# Fitting a minibinder to the helices of a bacterial phosphatase

The target is a bacterial fructose-1,6-bisphosphatase/inositol-1-monophosphatase. The site is a mostly helical surface where leucine, alanine and tyrosine lie among polar and charged side chains.

Target sequence: MLLEEVKNLVVEAGRLAQQLANDFTLETKSDDSFVTNADRAVESYLREHLAHLLPEAGFFGEEEGFTDRHARLLWAIDPIDGTSNYVFGIPLWGVSVALVEDERIRLGVIFLPVLNELYWAEVGEGAYQNGKRIMAVDSEEFTSEDVICYASDAVTADLLSMMPGRPRCFGSAVVKLAWTANGRVRASLSLGRLYDLAAGLLICHEAGCETRYLSGAEWHPQHLLSGAALHEPVLTAAPRTMRAIFRLLHNT

The binder has 94 residues and faces this site with four strands.

Starting sequence: DEEIIEAVEEIVEDLVEEYLDENDLEVESGSIKIELNHLSKDDDDGGSTLYSAQFIVNIKLKDGRLMMIVFTFRVREDGDGNLDIRLTQRIALP

Predicted starting complex, target first:
Amino acid sequence: MLLEEVKNLVVEAGRLAQQLANDFTLETKSDDSFVTNADRAVESYLREHLAHLLPEAGFFGEEEGFTDRHARLLWAIDPIDGTSNYVFGIPLWGVSVALVEDERIRLGVIFLPVLNELYWAEVGEGAYQNGKRIMAVDSEEFTSEDVICYASDAVTADLLSMMPGRPRCFGSAVVKLAWTANGRVRASLSLGRLYDLAAGLLICHEAGCETRYLSGAEWHPQHLLSGAALHEPVLTAAPRTMRAIFRLLHNT
Amino acid sequence: DEEIIEAVEEIVEDLVEEYLDENDLEVESGSIKIELNHLSKDDDDGGSTLYSAQFIVNIKLKDGRLMMIVFTFRVREDGDGNLDIRLTQRIALP
């Protein structure tokens, strides 16, 4: 019931972003990242409708920040993940909404409007793309053609020399995580905040993935709840894939 | 400029009422929120100033449904301060 309503809202939000793409105004934030009027409109749409669905919930969004950092229920909203791609007309961007309850990610929805791909998960119910169950690739073996995705800020020459497969940086956290969950990508290396990562990480988890710090330390969802960006990259992959990657990283 | 914003906002108020009437929509009293989302300015058009103004309108209907309307305008201000305001986009969402 709630999931179906959230799915509908995220799709409508993505369509709004598409309609605004032909006539947007660009601003540069203090950290040199981009924001557009479309980001603000999409966040406003989602905040208004999600508040109606679940009035007791707080919000954490890219544009407006936290309403109540300590709320038991919290919506994490990334109105346009991949804003630079959106601005430049690169189709790899999406809308992301997650619900956090009692410090756990309970549901997540990602819509990639240009590609018309809708991803969702609830805890314990599996992960889906456009109504079909999806799973990550769980294998210790890599071909030279297997894809590993990196957040731009997490890629280094040393890391690339140790990792298997072909590197990709798509410019959107939600794209790479959705495609890890559906098996197009073998693993994803991420940095970001709760709103960038929460939906994608849950969808990956429900598709059979784990998430660990690249250092090997355990990752927990609570590490995103401060609202700060992760200080260390996290790797997301199915368990056998994860073990194979860590053997390469630890033996060198 | 506050003057540009006020002029366009008055038009937004009228357009919202027209939209609601045309679609036979009844609103919850006091639920219409009109907010400026963006205003940009570009001078140098033959002594005129060009603006792009965008407003977001959030509405709660009496039947409990929410809707949003996004209005985008092009505004030309001439050297005498006269405004030519044109609606360029209207997006309505359930």
């Amino acid at each position: 019931m709630l999931l179906e309503e959230v799915k509908n809202l995220v799709v409508e939000a993505g369509r709004l972003a598409q309609q605004l793409a032909n006539d947007f105004t660009l601003e540069t934030k203090s950290d040199d990242s981009f924001v557009t009027n479309a980001d603000r409109a999409v966040e406003s749409y989602l905040r208004e409708h999600l508040a109606h669905l679940l009035p007791e919930a707080g919000f954490f969004g890219e544009e407006e920040g936290f309403t109540d950092r300590h709320a038991r229920l919290l919506w994490a909203i990334d109105p346009i993940d991949g804003t630079s791609n959106y601005v430049f007309g690169i189709p790899l961007w999406g809308v992301s909404v997650a619900l956090v309850e009692d410090e756990r990610i309970r549901l997540g929805v990602i819509f990639l409007p240009v590609l018309n791909e809708l991803y969702w998960a609830e805890v314990g119910e599996g992960a889906y793309q456009n109504g079909k169950r999806i799973m990550a690739v769980d294998s210790e073996e890599f071909t030279s053609e297997d894809v590993i995705c990196y957040a731009s800020d997490a890629v280094t020459a040393d890391l690339l020399s140790m990792m298997p497969g072909r590197p990709r940086c798509f410019g959107s956290a939600v794209v790479k995580l959705a495609w890890t969950a559906n098996g197009r990508v073998r693993a994803s290396l991420s940095l970001g905040r709760l709103y960038d990562l929460a939906a994608g990480l849950l969808i990956c988890h429900e598709a059979g993935c784990e998430t660990r710090y690249l250092s090997g330390a355990e990752w927990h969802p609570q590490h995103l709840l401060s609202g700060a960006a992760l200080h260390e990259p996290v790797l997301t992959a199915a368990p056998r894939t994860m073990r194979a990657i860590f053997r390469l990283l630890h033996n060198t | 400029d506050e003057e540009i914003i006020e002029a366009v906002e008055e038009i937004v108020e009228d357009l919202v009422e027209e939209y609601l009437d045309e679609n036979d929509l009844e609103v919850e009293s006091g639920s219409i929120k009109i907010e400026l989302n963006h205003l940009s300015k570009d001078d140098d058009d033959g002594g005129s100033t060009l603006y792009s103004a965008q407003f977001i309108v959030n509405i709660k209907l009496k039947d409990g449904r929410l809707m949003m309307i996004v209005f985008t305008f092009r505004v030309r201000e001439d050297g005498d301060g006269n405004l030519d305001i044109r609606l360029t986009q209207r997006i309505a969402l359930p």

Every structure here is a model, and every ranking is a prediction drawn from the modeled interface, not a measurement.

At the start, binder Ile91 and Leu93 rest against target Leu16, binder Met68 and Leu93 meet target Tyr45, and binder Lys33 forms a salt bridge with target Glu48. Each step is made from the best design so far and compared with it, and its substitutions carry forward only if it ranks higher.

## Around target Asn37 and Tyr45

What happens when N37W and L93Y put aromatic rings on binder strands 1 and 4? The design ranks far lower. Binder Asn37 normally hydrogen-bonds to the backbone of target Asn37, while binder Leu93 fits against target Glu12, Leu16 and Tyr45. The variant cannot be placed reliably on the target, so its contacts are unknown. Either ring may be too bulky.

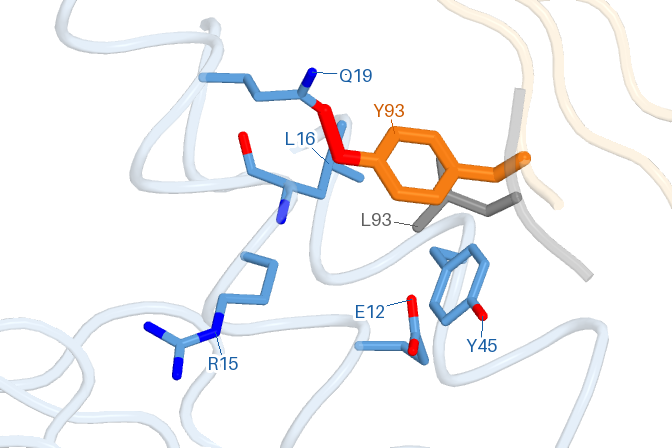
L93Y is shown with the old side chain in gray, the new one in orange, and target residues including Leu16 and Tyr45 in blue. The close-ups each come from a single predicted structure, whose polar contacts are dashed; some don't hold up in repeat predictions, and the text doesn't count them.

How about N37T on strand 1 with Q54L on strand 2? The ranking hardly moves. Both original side chains hydrogen-bond to target Asn37. In their place, binder Thr37 touches target Arg40, and binder Leu54 lies against target Leu20 and Asn37. The new packing may offset the lost bonds, and the starting design stays.

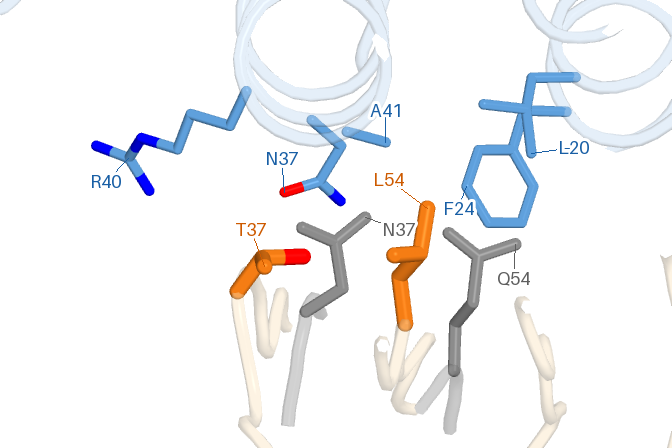
Q54L and N37T appear beside target Leu20, Asn37 and Arg40.

## Across target Glu48 and its neighbors

What do E35A and L36D on strand 1 do together with I56V and N58S on strand 2? This design ranks higher, and all four substitutions carry forward. Binder Ala35 meets target Glu48, whereas Glu35 has no lasting contact. Binder Val56 keeps the isoleucine's contact with target Ala41 and adds Ser44, while binder Ser58 only grazes the Glu48 that the asparagine presses against.

Removing a negative charge near Glu48 may help, and shorter side chains may let the sheet settle onto the helix. Yet binder position 36, previously out of contact, now holds an aspartate near the like charge of target Glu64, so the four need not all be helpful.

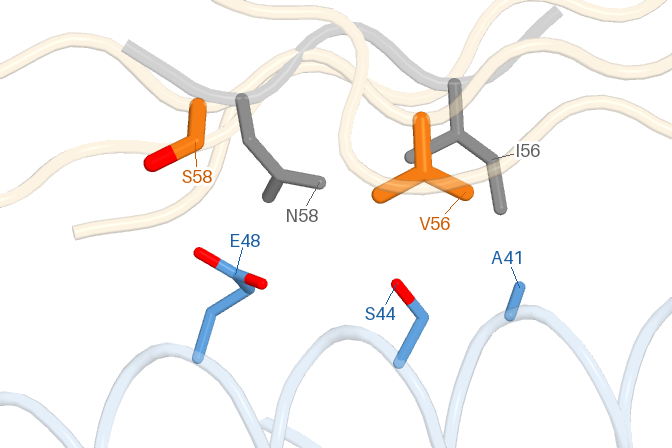
I56V and N58S are shown with target Ala41, Ser44 and Glu48.

Suppose one nonpolar side chain replaces another across strands 1, 3 and 4: how do A35I, L66I, I91L and L93A fare? They rank lower. Binder Ile35 and Leu91 keep their predecessors' partners, but Ile66 loses target Glu48 and Ala93 loses target Leu16. The salt bridge from binder Lys33 also disappears. Alanine is plausibly too short to cover the nonpolar patch, though its effect is not isolated.

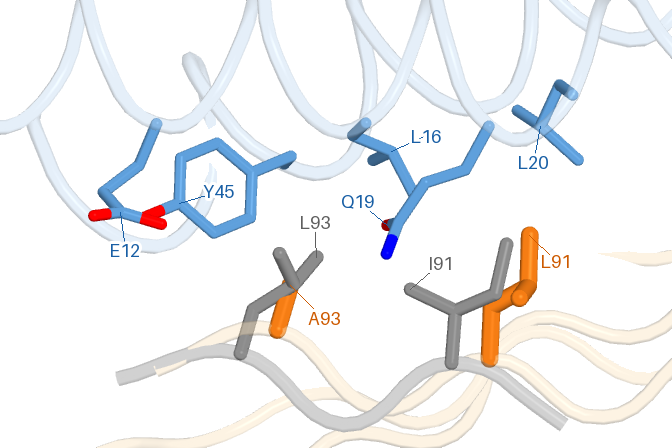
I91L and L93A face target Leu16, Gln19, Leu20 and Tyr45.

Where does a design land with V27L in a loop, A35Y and H38E on strand 1, and M68I on strand 3? Far lower, and without a dependable pose. In the best design so far, binder Val27 has no stable target contact, Ala35 touches target Glu48, His38 hydrogen-bonds to target Glu27, and Met68 spans target Tyr45, Glu48 and His49. A glutamate at 38 could repel Glu27, and a tyrosine at 35 could crowd the helix.

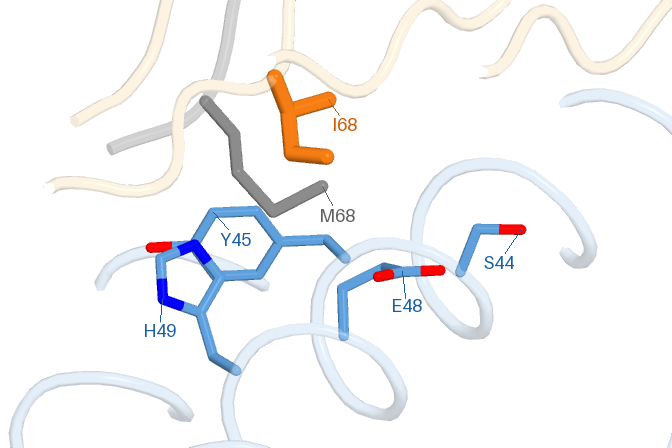
M68I is drawn among target Ser44, Tyr45, Glu48 and His49.

## The binder's C-terminus and the neighboring strands

What follows from S52D and S58L on strand 2, plus L93Y and P94L at the binder's C-terminus? The rank falls sharply, and the variant's placement is uncertain. Before the change, binder Ser52 touches target Thr25, Ser58 skims target Glu48, and the Pro94 backbone hydrogen-bonds to target Tyr45 and His49. Both designs with Tyr93 now rank far lower, which suggests crowding near target Leu16, although both carry other substitutions.

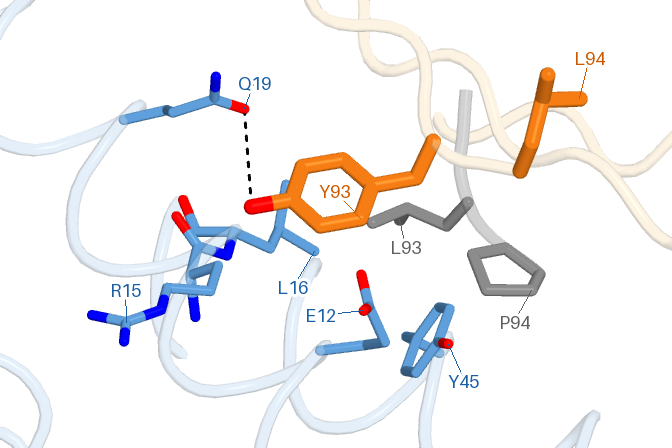
L93Y and P94L appear with target Glu12, Leu16 and Tyr45.

And if charges are rearranged through K33L, S58A, K60L and P94R? This step ranks far lower. Binder Leu33 gives up the salt bridge to target Glu48 and finds no other partner. Binder Arg94 keeps the backbone bond to target Tyr45 but loses the contacts with Glu12 and His49. On strand 2, positions 58 and 60 remain marginal contacts, so the losses at 33 and 94 are the likelier causes.

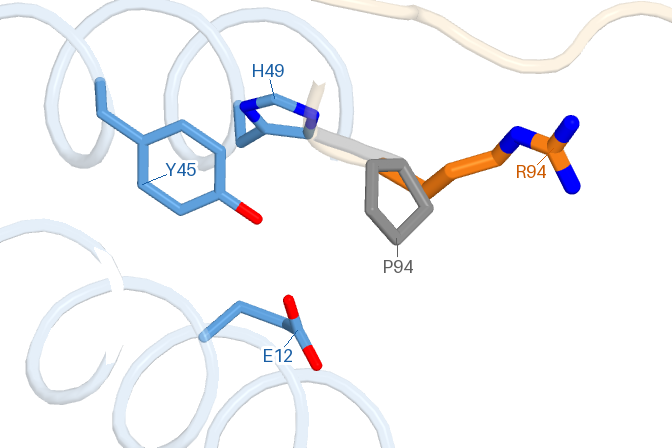
P94R is shown near target Glu12, Tyr45 and His49.

What comes of one substitution on each strand, H38E, S52L, M68Q and Q89I? The result ranks far lower, with no trustworthy pose to inspect. Binder Ser52 and Met68 ordinarily contact target Thr25 and the Tyr45 region respectively, while binder Gln89 just brushes target Gln19, Leu20 and Asp23. Repulsion between binder Glu38 and target Glu27 is again possible, but any of the four could contribute.

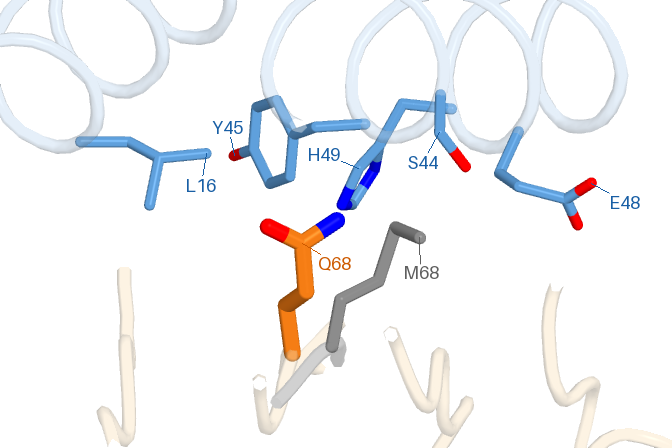
M68Q, laid onto the earlier design's pose, is shown with target Tyr45, Glu48 and His49.

How does the interface respond to D36L, G64N, Q89E and L93M? The design drops far lower in rank. Binder Leu36 removes the like-charge pairing with target Glu64, but binder Glu89 creates another with target Asp23. On strand 3, Asn64 preserves glycine's backbone bond to target His52, and on strand 4, Met93 adds target Glu12 to leucine's partners. The new repulsion may matter, as may the loss of binder Gln54's bond to the backbone of target Asn37.

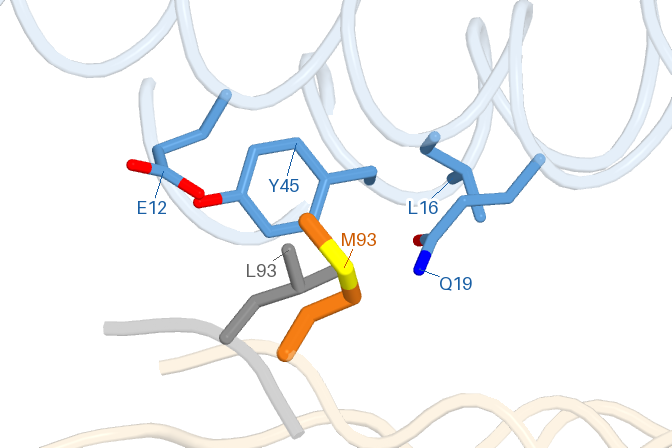
L93M sits beside target Glu12, Leu16, Gln19 and Tyr45.

What about T88N on strand 4 with P94D? It ranks about the same and is not kept. Binder Asn88 turns a faint contact with target Asp23 into a hydrogen bond, while Asp94 loses all of proline's steady contacts. Either gains and losses balance, or the terminal residue contributes little.

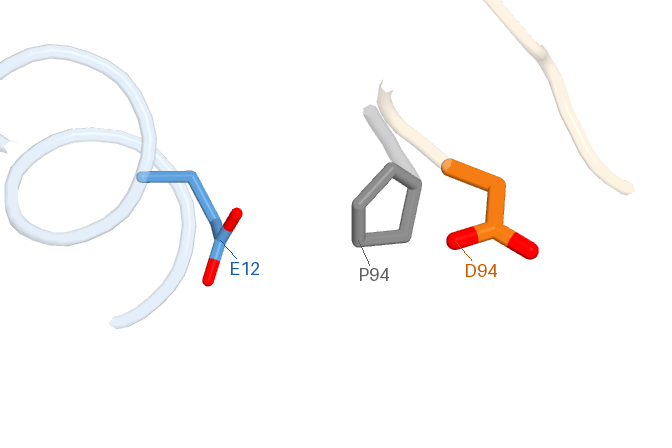
P94D is drawn with target Glu12.

## From target Leu16 to His52

How do Q89L and I91V, both on strand 4, compare? The pair ranks far lower, and its position on the target is unresolved. Binder Ile91 normally covers target Leu16, Gln19 and Leu20, and valine, one carbon smaller, may fill that space poorly. Leucine at 89 would also replace a polar group near target Asp23. The two effects cannot be separated.

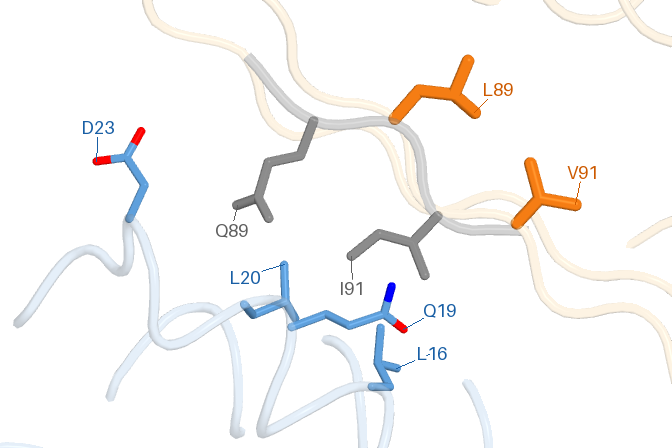
I91V and Q89L, laid onto the earlier design's pose, face target Leu16, Gln19, Leu20 and Asp23.

What should we expect of S52N, G64P, I91L and L93F? Together they rank far lower. Binder Asn52 loses target Thr25. Binder Pro64 loses the backbone bond to target His52, perhaps because proline restricts the backbone and has no amide hydrogen. Binder Leu91 slips off target Leu16. Binder Phe93 reaches further than leucine, adding target Glu12 and Gln19, but that wider contact does not rescue the design.

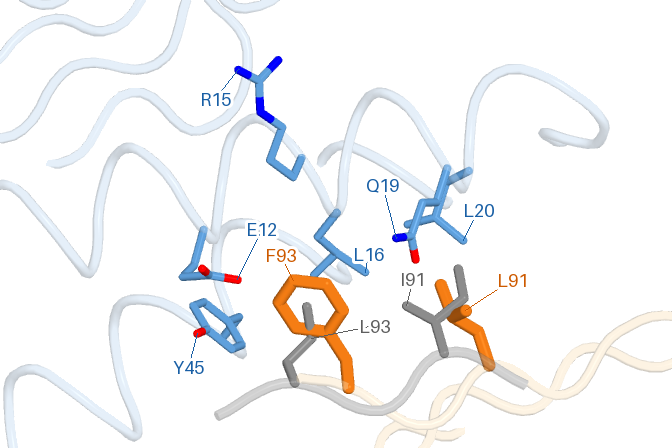
L93F and I91L appear against target Leu16, Gln19, Leu20 and Tyr45.

What happens with the adjacent substitutions M67L and M68T on strand 3? The design ranks higher, and both are kept. Where methionine lies across target Tyr45, Glu48 and His49, binder Thr68 stays against Tyr45 and hydrogen-bonds to His49. Binder Ser58 gains a hydrogen bond to target Glu48, while binder Pro94 loses its bond to His49.

Threonine offers both a methyl and a hydroxyl, which seems to suit this partly polar spot. Position 67 has no steady target contact before or after, although an indirect contribution remains possible.

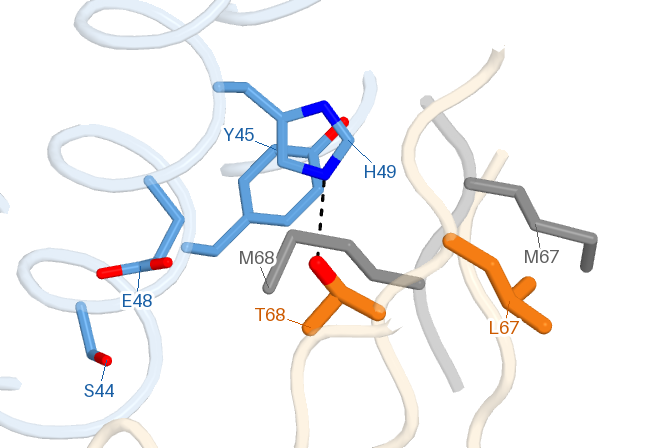
M68T and M67L are shown with target Ser44, Tyr45, Glu48 and His49.

How do the chemically conservative D36E, S52T, K60R and I91L fare? They rank far lower. Binder Glu36 no longer sits close to target Glu64, Thr52 loses a faint contact with target Lys29, and Arg60 gains a hydrogen bond to target His52. Binder Leu91 again loses target Leu16, hinting that isoleucine's branching matters. Leu91 keeps that contact in an earlier lower-ranking step, however, so the contacts explain this drop only in part.

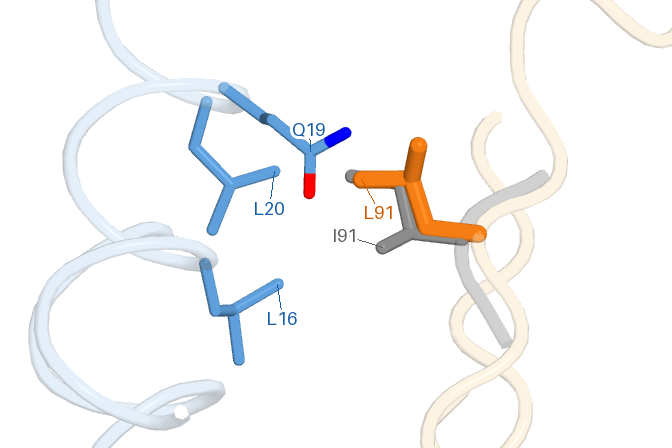
I91L is drawn with target Leu16, Gln19 and Leu20.

## The whole interface

The best design overall carries E35A, L36D, I56V, N58S, M67L and M68T. It ranks far higher than the start, and its interface is predicted with confidence.

Final sequence: DEEIIEAVEEIVEDLVEEYLDENDLEVESGSIKIADNHLSKDDDDGGSTLYSAQFVVSIKLKDGRLLTIVFTFRVREDGDGNLDIRLTQRIALP

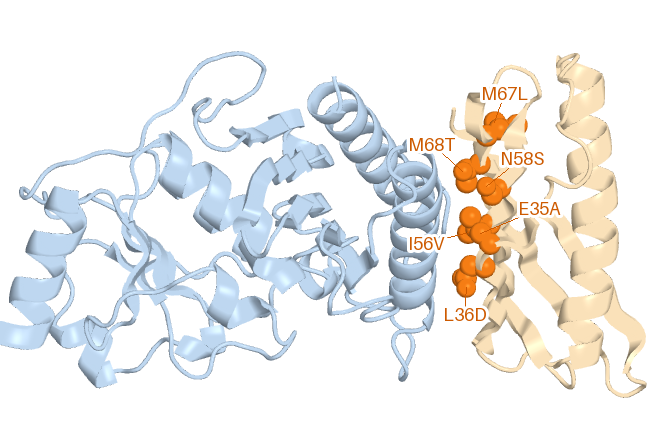
The final complex shows the target in pale blue and the binder in pale orange, with side chains that differ from the start as orange spheres.

So what does this target want? Over its Leu16, Leu20 and Tyr45, the predictions favor medium-sized aliphatic side chains, namely binder Ile91 and Leu93. Every step that changes either ranks lower, though always alongside other substitutions.

Along the target helix from Ala41 to His52, they favor compact residues: binder Ala35 and Val56 for packing, and Ser58 and Thr68 for hydrogen bonds to target Glu48 and His49. Around these, binder Lys33 supplies a salt bridge, Leu66 adds packing and Gly64 makes a backbone bond. Binder His38 and Gln54 provide polar contacts near target Asn37, although position 54 tolerates leucine when paired with N37T.

The predictions lean against aromatic rings or alanine at binder position 93, glutamate at 38 or 89, proline at 64, and loss of the positive charge at 33. Each caution comes from combined substitutions, but together they point toward side chains that fit the helices closely and complement the target's acidic residues.